Substitutions in a minibinder against a bacterial heme-binding protein

Target, a bacterial heme-binding protein: MAITLEEAKLILDGAIAQAEELNIKVSAAVVDGGGRLIAMNKMDGAIWASGYGCIGKAVGSSAFGRPSGEMQERADQPTPRGVAAASGGEMILGQGAVPIIRNGVVEGACGVGGGTSQQDEDCAKAGVAKL

Starting binder: SISAPAKEVREALEKAAASDEEFTADDVLLVLRFFKSKYYDNPEVQRFLRMLIEKYFGDVDLKKLSKEEQIKLGKKILEKVLKELEEEENQ

Computed backbone of the complex, before any changes:
């Protein structure tokens, strides 16, 4: 089953609520299992790069079916780097995204940018938890 | 027929393996998952790549392997995966 827009909005609301609890300003994005954008929100005052960061991290998490932070240690190795390049430059192998897995299937991911790497991941986790 | 996607995956694996003396089992898994995501809307490719991942990685905990163990396992899995991809490519 594909992530619906309604589900993506619930995830985004959860991510933003967590960012508010942490007193940070972020962008959050939800992509489907093919890494294609479903929806995103940019908080007022979030830095412009966070919008690109949240999407790129979500693309990476969706593609590999793992939190994007698990790829961060390997990001400069030939194969992960080569796959990220093959995505057309849309993938970022840095912490801040987690996959959306239902019934053992990677259906997409939520990515967050604008805080520290751990804060971004915490927001993404809080968002996915709303499902 | 998934001949063209199978060729694409095989060529990507061959290129990655040729470029890295330390090519691991996890690297094989990364490439397979990338293409599974790329072909998200193609049920036949989805089923085939899911089968390969389960067949060669379903009973393995890669996080428990040393780097040398992953490299050795990577070579074994790669050979078998390339053969299966070649068979699909030729259908």
């Amino acid at each position: 089953m594909a992530i619906t827009l309604e589900e993506a909005k619930l995830i985004l609301d959860g991510a933003i609520a967590q960012a508010e609890e942490l007193n940070i300003k972020v962008s959050a994005a939800v992509v489907d299992g093919g890494g294609r954008l479903i929806a995103m929100n940019k908080m007022d005052g979030a830095i412009w790069a966070s919008g690109y960061g949240c999407i790129g991290k979500a693309v990476g998490s969706s593609a590999f079916g793992r939190p994007s932070g698990e790829m961060q240690e390997r990001a400069d190795q030939p194969t992960p780097r080569g796959v990220a390049a093959a995505s057309g430059g849309e993938m970022i192998l840095g912490q801040g995204a987690v996959p959306i897995i239902r019934n053992g299937v990677v259906e997409g991911a939520c990515g967050v940018g604008g805080g520290t790497s751990q804060q971004d991941e915490d927001c993404a986790k809080a968002g996915v938890a709303k499902l | 027929s998934i001949s063209a996607p199978a060729k694409e995956v095989r060529e990507a694996l061959e290129k990655a393996a040729a470029s890295d003396e330390e090519f691991t089992a996890d690297d094989v898994l990364l490439v397979l998952r990338f293409f599974k995501s790329k072909y998200y809307d193609n049920p036949e490719v989805q089923r085939f790549l899911r089968m390969l991942i389960e067949k060669y990685f379903g009973d393995v905990d890669l996080k428990k392997l040393s780097k040398e163990e992953q490299i050795k396992l990577g070579k074994k899995i790669l050979e078998k995966v390339l053969k299966e991809l070649e068979e699909e490519e030729n259908q």

Every structure and binding outcome here is predicted from a modelled interface, not measured.

In round 1, binder Leu30, on the second helix, rests against target Phe64, Met71 and Pro80, while Ser19 and Lys76 make no lasting contact. How would S19E, L30I and K76E change the interaction?

Result: They are predicted to strengthen it and are carried forward. Ile30 keeps target Phe64 and Met71, neither glutamate engages the target, and binder Tyr40 gains target Asp32. Other contacts disappear, so the gain has no clear explanation.

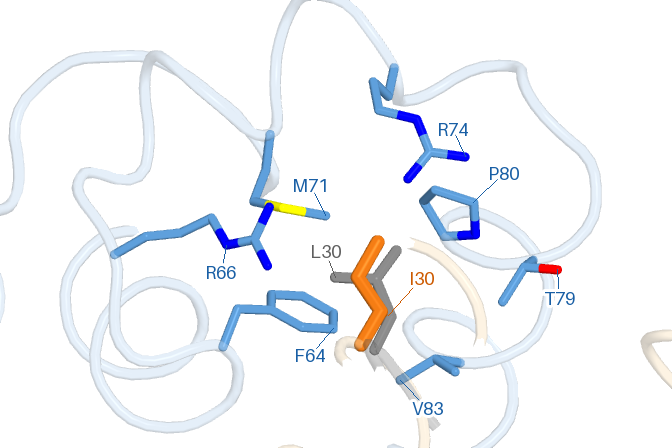
L30I near target Phe64, Met71 and Pro80, with the old side chain gray, the new one orange and target residues blue. These views use one predicted model apiece and draw its polar contacts as dashes; a bond that most other predictions lack is treated as absent in the text.

In round 2, binder Ile30 and Arg33 share target Phe64, Phe34 meets target Val83 and Met91, and Tyr40 covers target Asp32, Gly33 and Gly34. With I30L, R33A, F34M and Y40R, should we expect improvement?

Result: No, expect a steep decline, with no reliable pose. Removing two aromatic rings probably costs packing, though no substitution is tested alone.

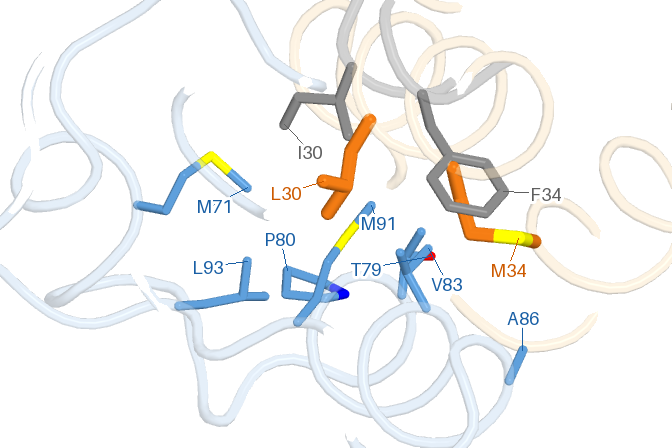
I30L and F34M near target Met71, Pro80, Val83 and Met91.

In round 3, binder Asp26 forms salt bridges with target Arg66 and Arg74, and Lys36 grazes target Val105. Binder Ser37 hydrogen-bonds to the target's Gly33 backbone, beside Tyr40's contacts. Is complex formation favoured or disfavoured by D26N, K36H, S37H and Y40L?

Result: Strongly disfavoured in the prediction, which settles on no clear pose. Asparagine lacks the charge that suits the arginines, and histidine may crowd serine's spot.

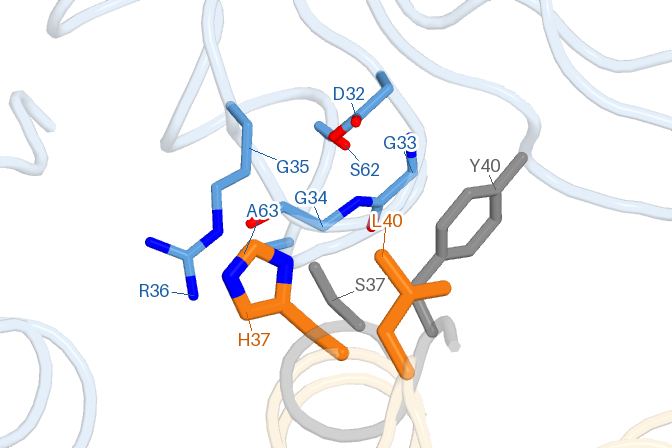
S37H and Y40L near target Gly33, Gly34 and Ala63.

In round 4, binder Asp20 touches target Pro78 and Asp26 holds the arginine pair. Binder Phe23 skims target Thr79, and Arg50 skims target Asn103 and Val105. Is the effect of D20R, F23Y, D26H and R50E on affinity positive, negative or null?

Result: Predicted to be sharply negative, leaving the pose uncertain. Losing the acid at position 26 is again a plausible cause.

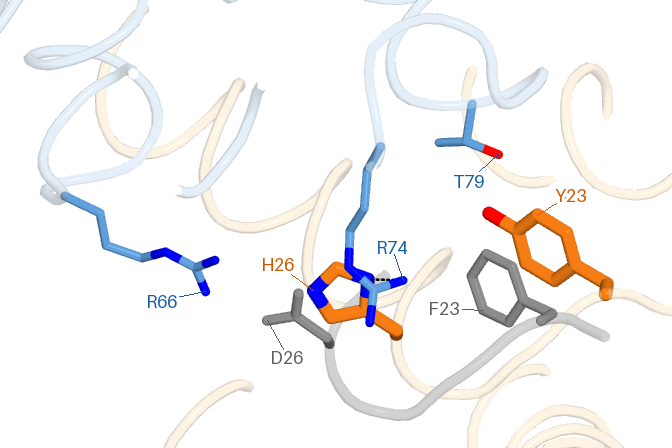
D26H and F23Y near target Arg66, Arg74 and Thr79.

In round 5, binder Ala12 and Glu86 have no lasting target contact, and Asp20 lies against target Pro78. Does the A12F, D20N, E86K variant retain, exceed or fall short of the running best's binding?

Result: It is predicted to exceed it and becomes the running best. From the first helix, Phe12 reaches target Val83 and Ala86. Asn20 keeps target Pro78, Lys86 stays clear, and Ile30 adds target Thr79 and Pro80. The ring plausibly helps by covering nonpolar surface that alanine cannot reach.

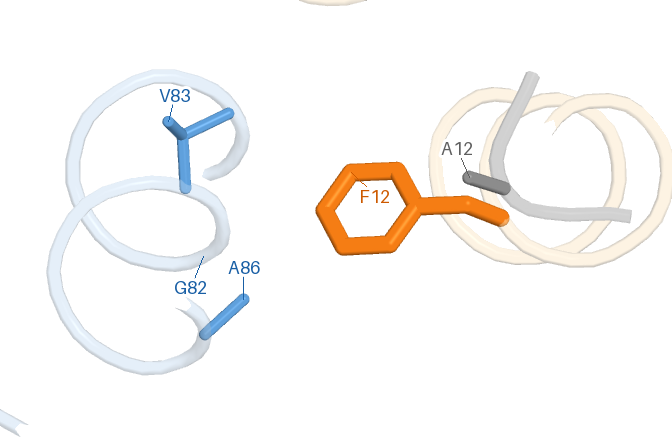
A12F near target Gly82, Val83 and Ala86.

In round 6, binder Ile30 sits against target Phe64, Met71, Thr79 and Pro80, and Val31 brushes target Thr79 and Val83. Ser3 and Glu21 are outside the interface. Is the S3K, E21D, I30L, V31I variant a stronger or weaker binder than the running best?

Result: Weaker, by prediction. Ile31 meets target Thr79, but Leu30 retains only target Phe64 and Met71, and binder Phe23 leaves target Thr79. Isoleucine's branching near the backbone may suit position 30 better.

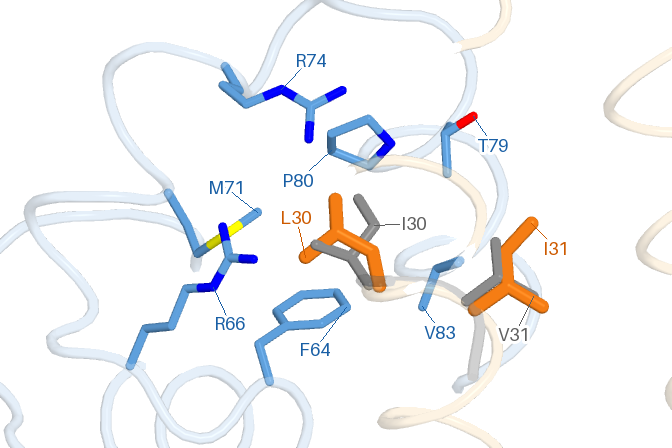
I30L and V31I near target Phe64, Met71, Thr79 and Pro80.

In round 7, binder Asn20 touches target Pro78, Phe34 fills a patch of target Val83, Ala86, Ser87 and Met91, and Asp41 pairs with target Arg36. How would N20R, F34V and D41K change the interaction?

Result: They are predicted to weaken it greatly, and no dependable pose emerges. Valine is probably too small for the patch, and lysine would face a like charge.

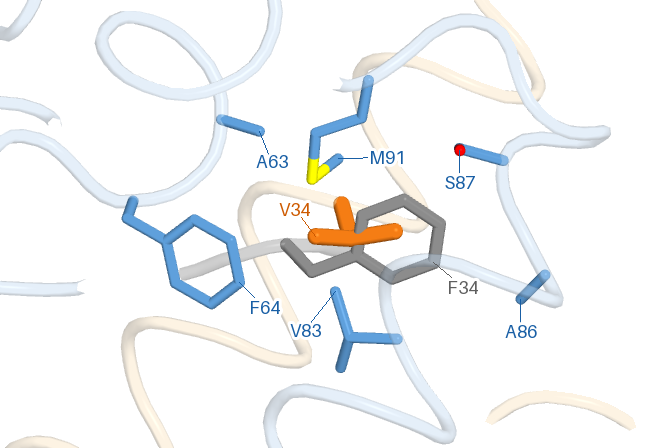
F34V near target Val83, Ala86, Ser87 and Met91.

In round 8, binder Phe12 covers target Val83 and Ala86, Ile30 nestles by target Phe64, Met71, Thr79 and Pro80, and Arg50 grazes target Val105. If we introduced F12W, I30S and R50F, should the binder improve?

Result: No, expect a large decline. Trp12 trades target Ala86 for Gly82, and Phe50 only skims target Gly104. Ser30 hydrogen-bonds to target Arg74 but keeps only Phe64 of its packing partners, probably a poor exchange for buried nonpolar surface.

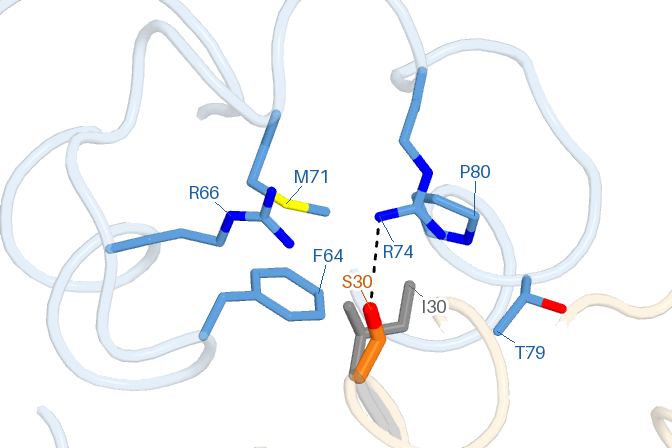
I30S near target Phe64, Met71 and Arg74.

In round 9, binder Phe12 and Phe34 share target Val83 and Ala86, Asp41 bridges to target Arg36, and Arg50 brushes target Val105. Is complex formation favoured or disfavoured by F12V, F34N, D41Q and R50Y?

Result: Heavily disfavoured in the model, with no trustworthy pose. Stripping both rings from one nonpolar patch and neutralizing a salt bridge could each contribute.

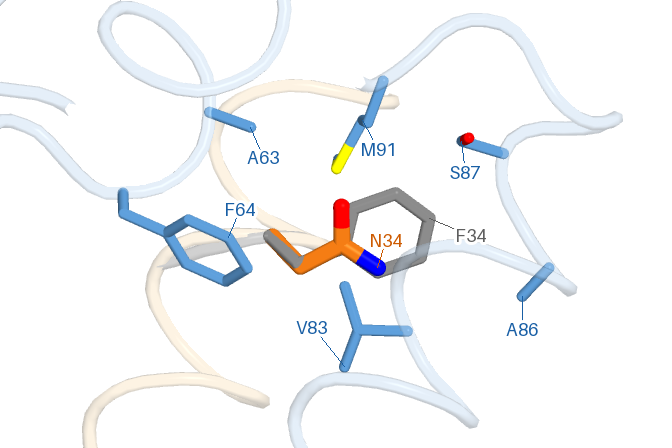
F34N near target Val83, Ala86 and Met91, with the variant laid onto the earlier design's pose.

In round 10, binder Leu29 grazes target Arg66, Arg33 leans on target Phe64 and hydrogen-bonds to its backbone, and Phe34 occupies its patch. Is the effect of L29A, R33A and F34L on affinity positive, negative or null?

Result: Strongly negative, as computed. Ala29 still grazes target Arg66, Ala33 touches target Phe64 without the hydrogen bond, and Leu34 retains only target Val83. Being hydrophobic seems insufficient at position 34 without the ring's breadth.

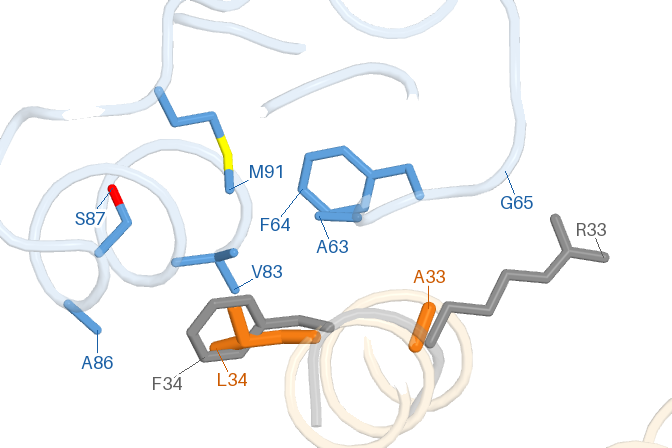
F34L and R33A near target Phe64, Val83 and Met91.

In round 11, binder Asn20 meets target Pro78, Asp26 pairs with target Arg66 and Arg74, and Phe34 spans target Val83 and its neighbours. Does the N20L, D26E, F34L variant retain, exceed or fall short of the running best's binding?

Result: It is predicted to fall far short, without a credible pose. Glutamate keeps the charge but may reach too far, although F34L could account for the drop.

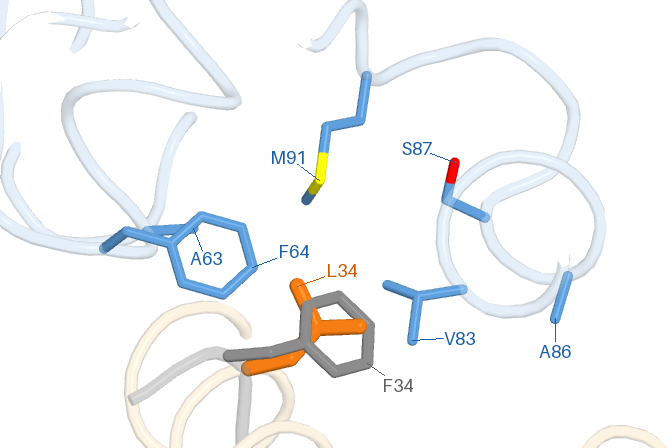
F34L near target Val83, Ala86, Ser87 and Met91.

In round 12, binder Thr24 skims target Arg74 and Ile30 fills its site by target Phe64 and Met71, while Ser1 and Met51 have no lasting partners. Is the S1G, T24A, I30L, M51E variant stronger or weaker than the running best?

Result: Weaker in the prediction. Leu30 keeps all of isoleucine's partners, and the other new residues stay clear. Binder Asp26 loses target Arg66 and Arg33 loses its hydrogen bond, so a subtle shift of the helix may be responsible.

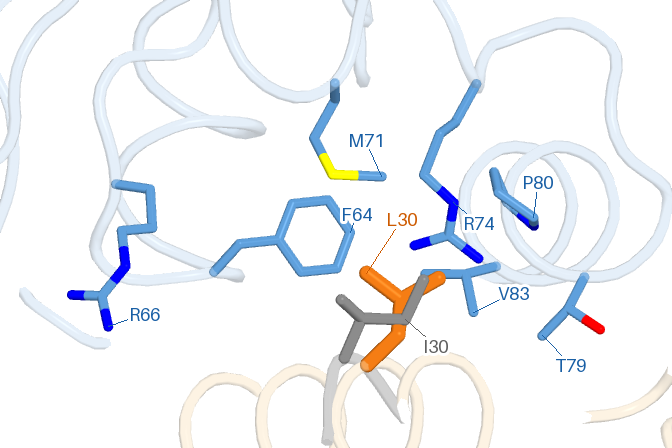
I30L near target Phe64, Met71, Thr79 and Pro80.

In round 13, binder Phe12 lies on target Val83 and Ala86, Asn20 on target Pro78, and Tyr40 on target Gly33 and Gly34. How would F12L, N20M and Y40L change the interaction?

Result: They are predicted to weaken it. Leu12 swaps target Ala86 for Gly82, Met20 adds target Gln77, and Leu40 keeps both glycines. Other contacts rearrange, and binder Lys63 loses its salt bridge to target Glu70. Flat rings may cover these surfaces better than leucine does.

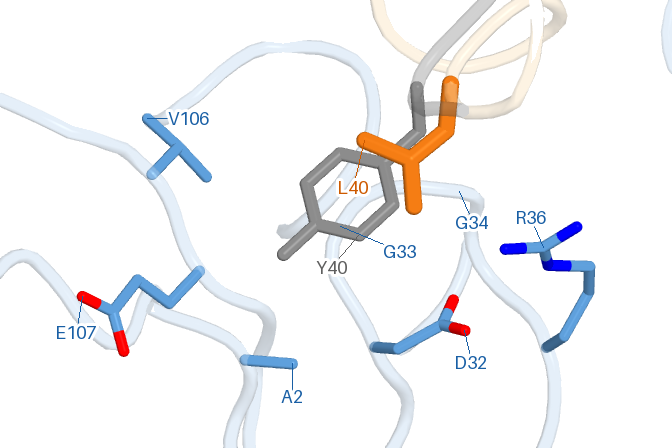
Y40L near target Asp32, Gly33 and Gly34.

In round 14, binder Ala16, Leu29 and Arg50 only graze target Thr79, Arg66 and Val105, respectively, and Ser3 has no lasting contact. With S3E, A16Y, L29Y and R50H, should we expect improvement?

Result: Yes, improvement is expected, and this becomes the running best. Tyr16 spreads over target Pro78, Thr79 and Gly82, Tyr29 lies against target Arg66, and Glu3 and His50 stay clear. The rings probably add enough packing to outweigh binder Arg33's lost hydrogen bond.

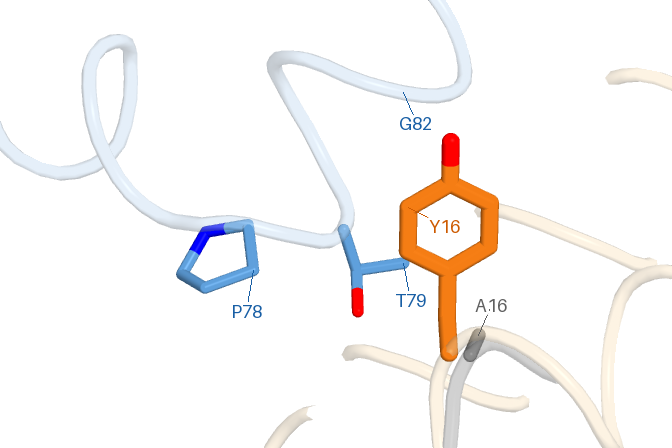
A16Y near target Pro78, Thr79 and Gly82.

In round 15, binder Tyr16 covers target Pro78, Thr79 and Gly82, Tyr29 meets target Arg66, and Ile30 adjoins target Phe64, Met71, Thr79 and Pro80. Is complex formation favoured or disfavoured by Y16A, Y29E and I30L?

Result: Strongly disfavoured, the model predicts. Ala16 loses contact, Leu30 drops target Thr79, and Glu29 merely brushes target Arg66 despite its opposite charge. This supports a packing role for the tyrosines without separating their contributions.

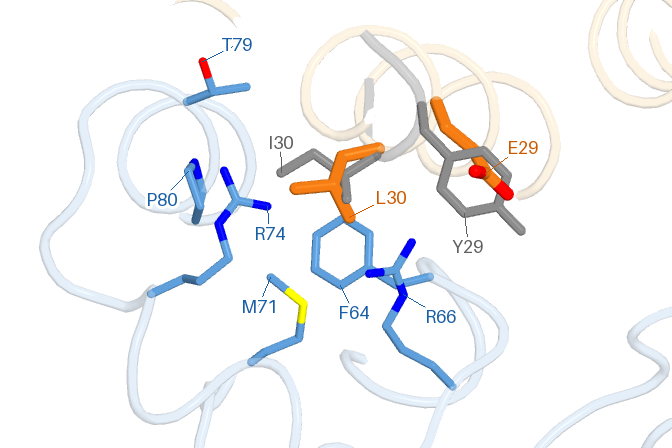
I30L and Y29E near target Phe64, Arg66 and Thr79.

In round 16, binder Asp27 bridges to target Arg74 and touches Thr79, Phe34 covers the target's Val83 patch, and Tyr40 lies on target Gly33 and Gly34. Is the effect of D27W, F34K and Y40N on affinity positive, negative or null?

Result: Predicted to be severely negative, with the pose unresolved. Likely causes include a lost salt bridge and a charge placed against nonpolar surface.

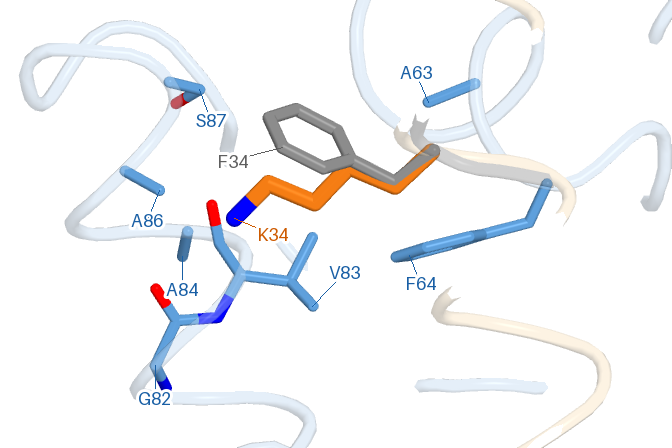
F34K near target Phe64, Val83 and Ala86, with the variant laid onto the earlier design's pose.

In round 17, binder Tyr16, Asp27 and Ile30 all touch target Thr79, and Asp27 also pairs with target Arg74. Does the Y16L, D27Y, I30V variant retain, exceed or fall short of the running best's binding?

Result: It is expected to fall far short, and no convincing pose is found. Tyrosine cannot supply aspartate's charge, and the smaller residues at 16 and 30 may leave gaps.

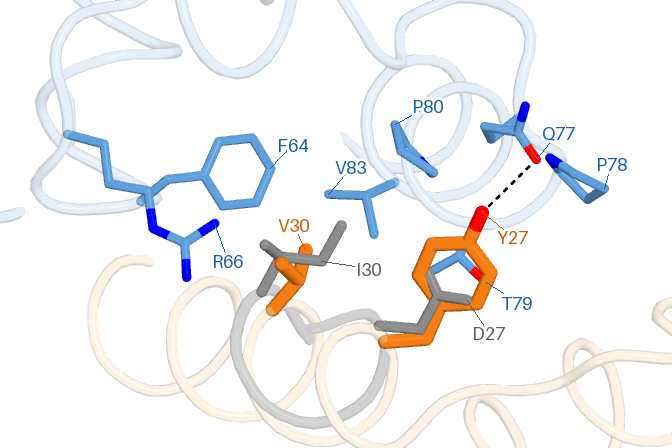
I30V and D27Y near target Phe64, Thr79 and Pro80.

In round 18, binder Asp26 engages target Arg66 and Arg74, Tyr40 covers target Gly33 and Gly34, and Lys63 pairs with target Glu70. Is the D26I, Y40E, K63L variant stronger or weaker than the running best?

Result: Much weaker by prediction, with no reliable placement. Salt bridges are removed, and Glu40 might be repelled by nearby target Asp32.

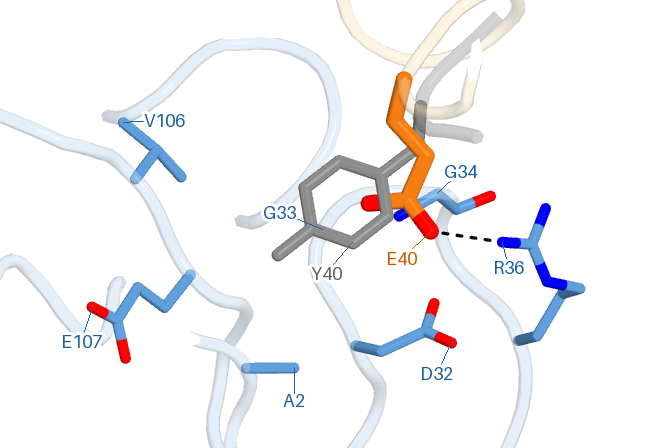
Y40E near target Asp32, Gly33 and Gly34.

In round 19, binder Asp26 holds target Arg66 and Arg74, Arg33 rests on target Phe64, and Asp41 pairs with target Arg36. How would D26Y, R33N and D41S change the interaction?

Result: They are predicted to weaken it greatly. Tyr26 lies against target Met71 and Arg74, Asn33 keeps target Phe64, and Ser41 only skims target Arg36. Binder Tyr29 leaves target Arg66, and Lys63 comes near that like charge. Packing apparently cannot replace the lost charge pairing.

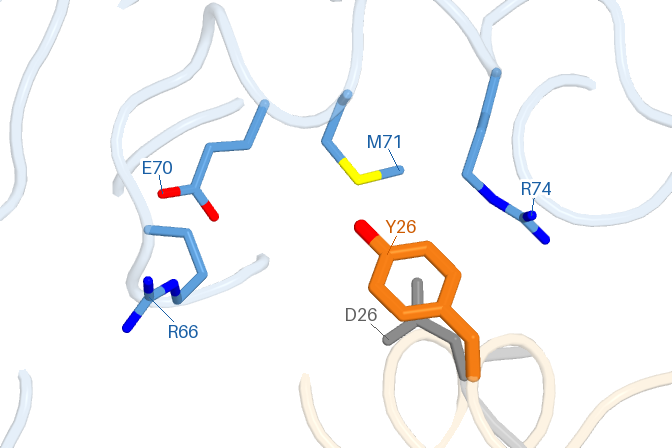
D26Y near target Arg66, Met71 and Arg74.

The best design overall comes from round 14 and combines the substitutions of rounds 1, 5 and 14. It has a confidently modelled interface and is predicted to bind far better than the start.

Final binder: SIEAPAKEVREFLEKYAAENEEFTADDVYIVLRFFKSKYYDNPEVQRFLHMLIEKYFGDVDLKKLSKEEQIKLGKEILEKVLKELKEEENQ

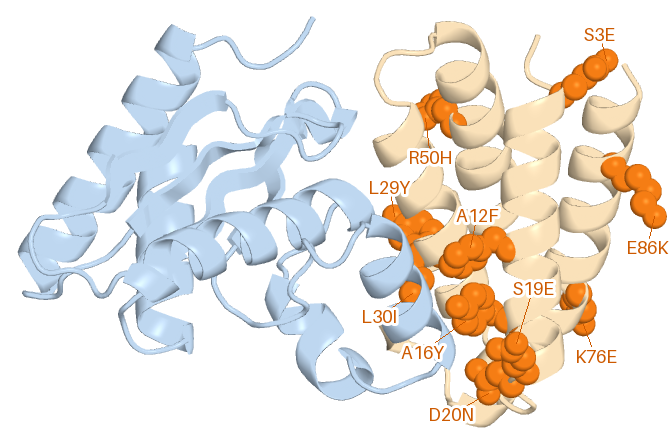
The final complex, with the target pale blue, the binder pale orange and side chains that differ from the start as orange spheres.

Although substitutions always came in groups, the predictions favour broad nonpolar packing bordered by matched charges. On the binder, they favour Phe34 and Phe12 over target Val83 and Ala86, Tyr16 over target Pro78 to Gly82, and Ile30 against target Phe64 and Met71. Binder Tyr29 suits target Arg66, while Ser37 and Tyr40 suit the target loop around Gly33. Aspartates are favoured at binder positions 26 and 27, facing target Arg66 and Arg74, and at 41, facing target Arg36, with binder Lys63 opposite target Glu70. The predictions argue against removing those charges, shrinking the rings or putting polar residues at 30 or 34. Even the conservative I30L, F34L and D26E appear only in variants predicted to bind less well.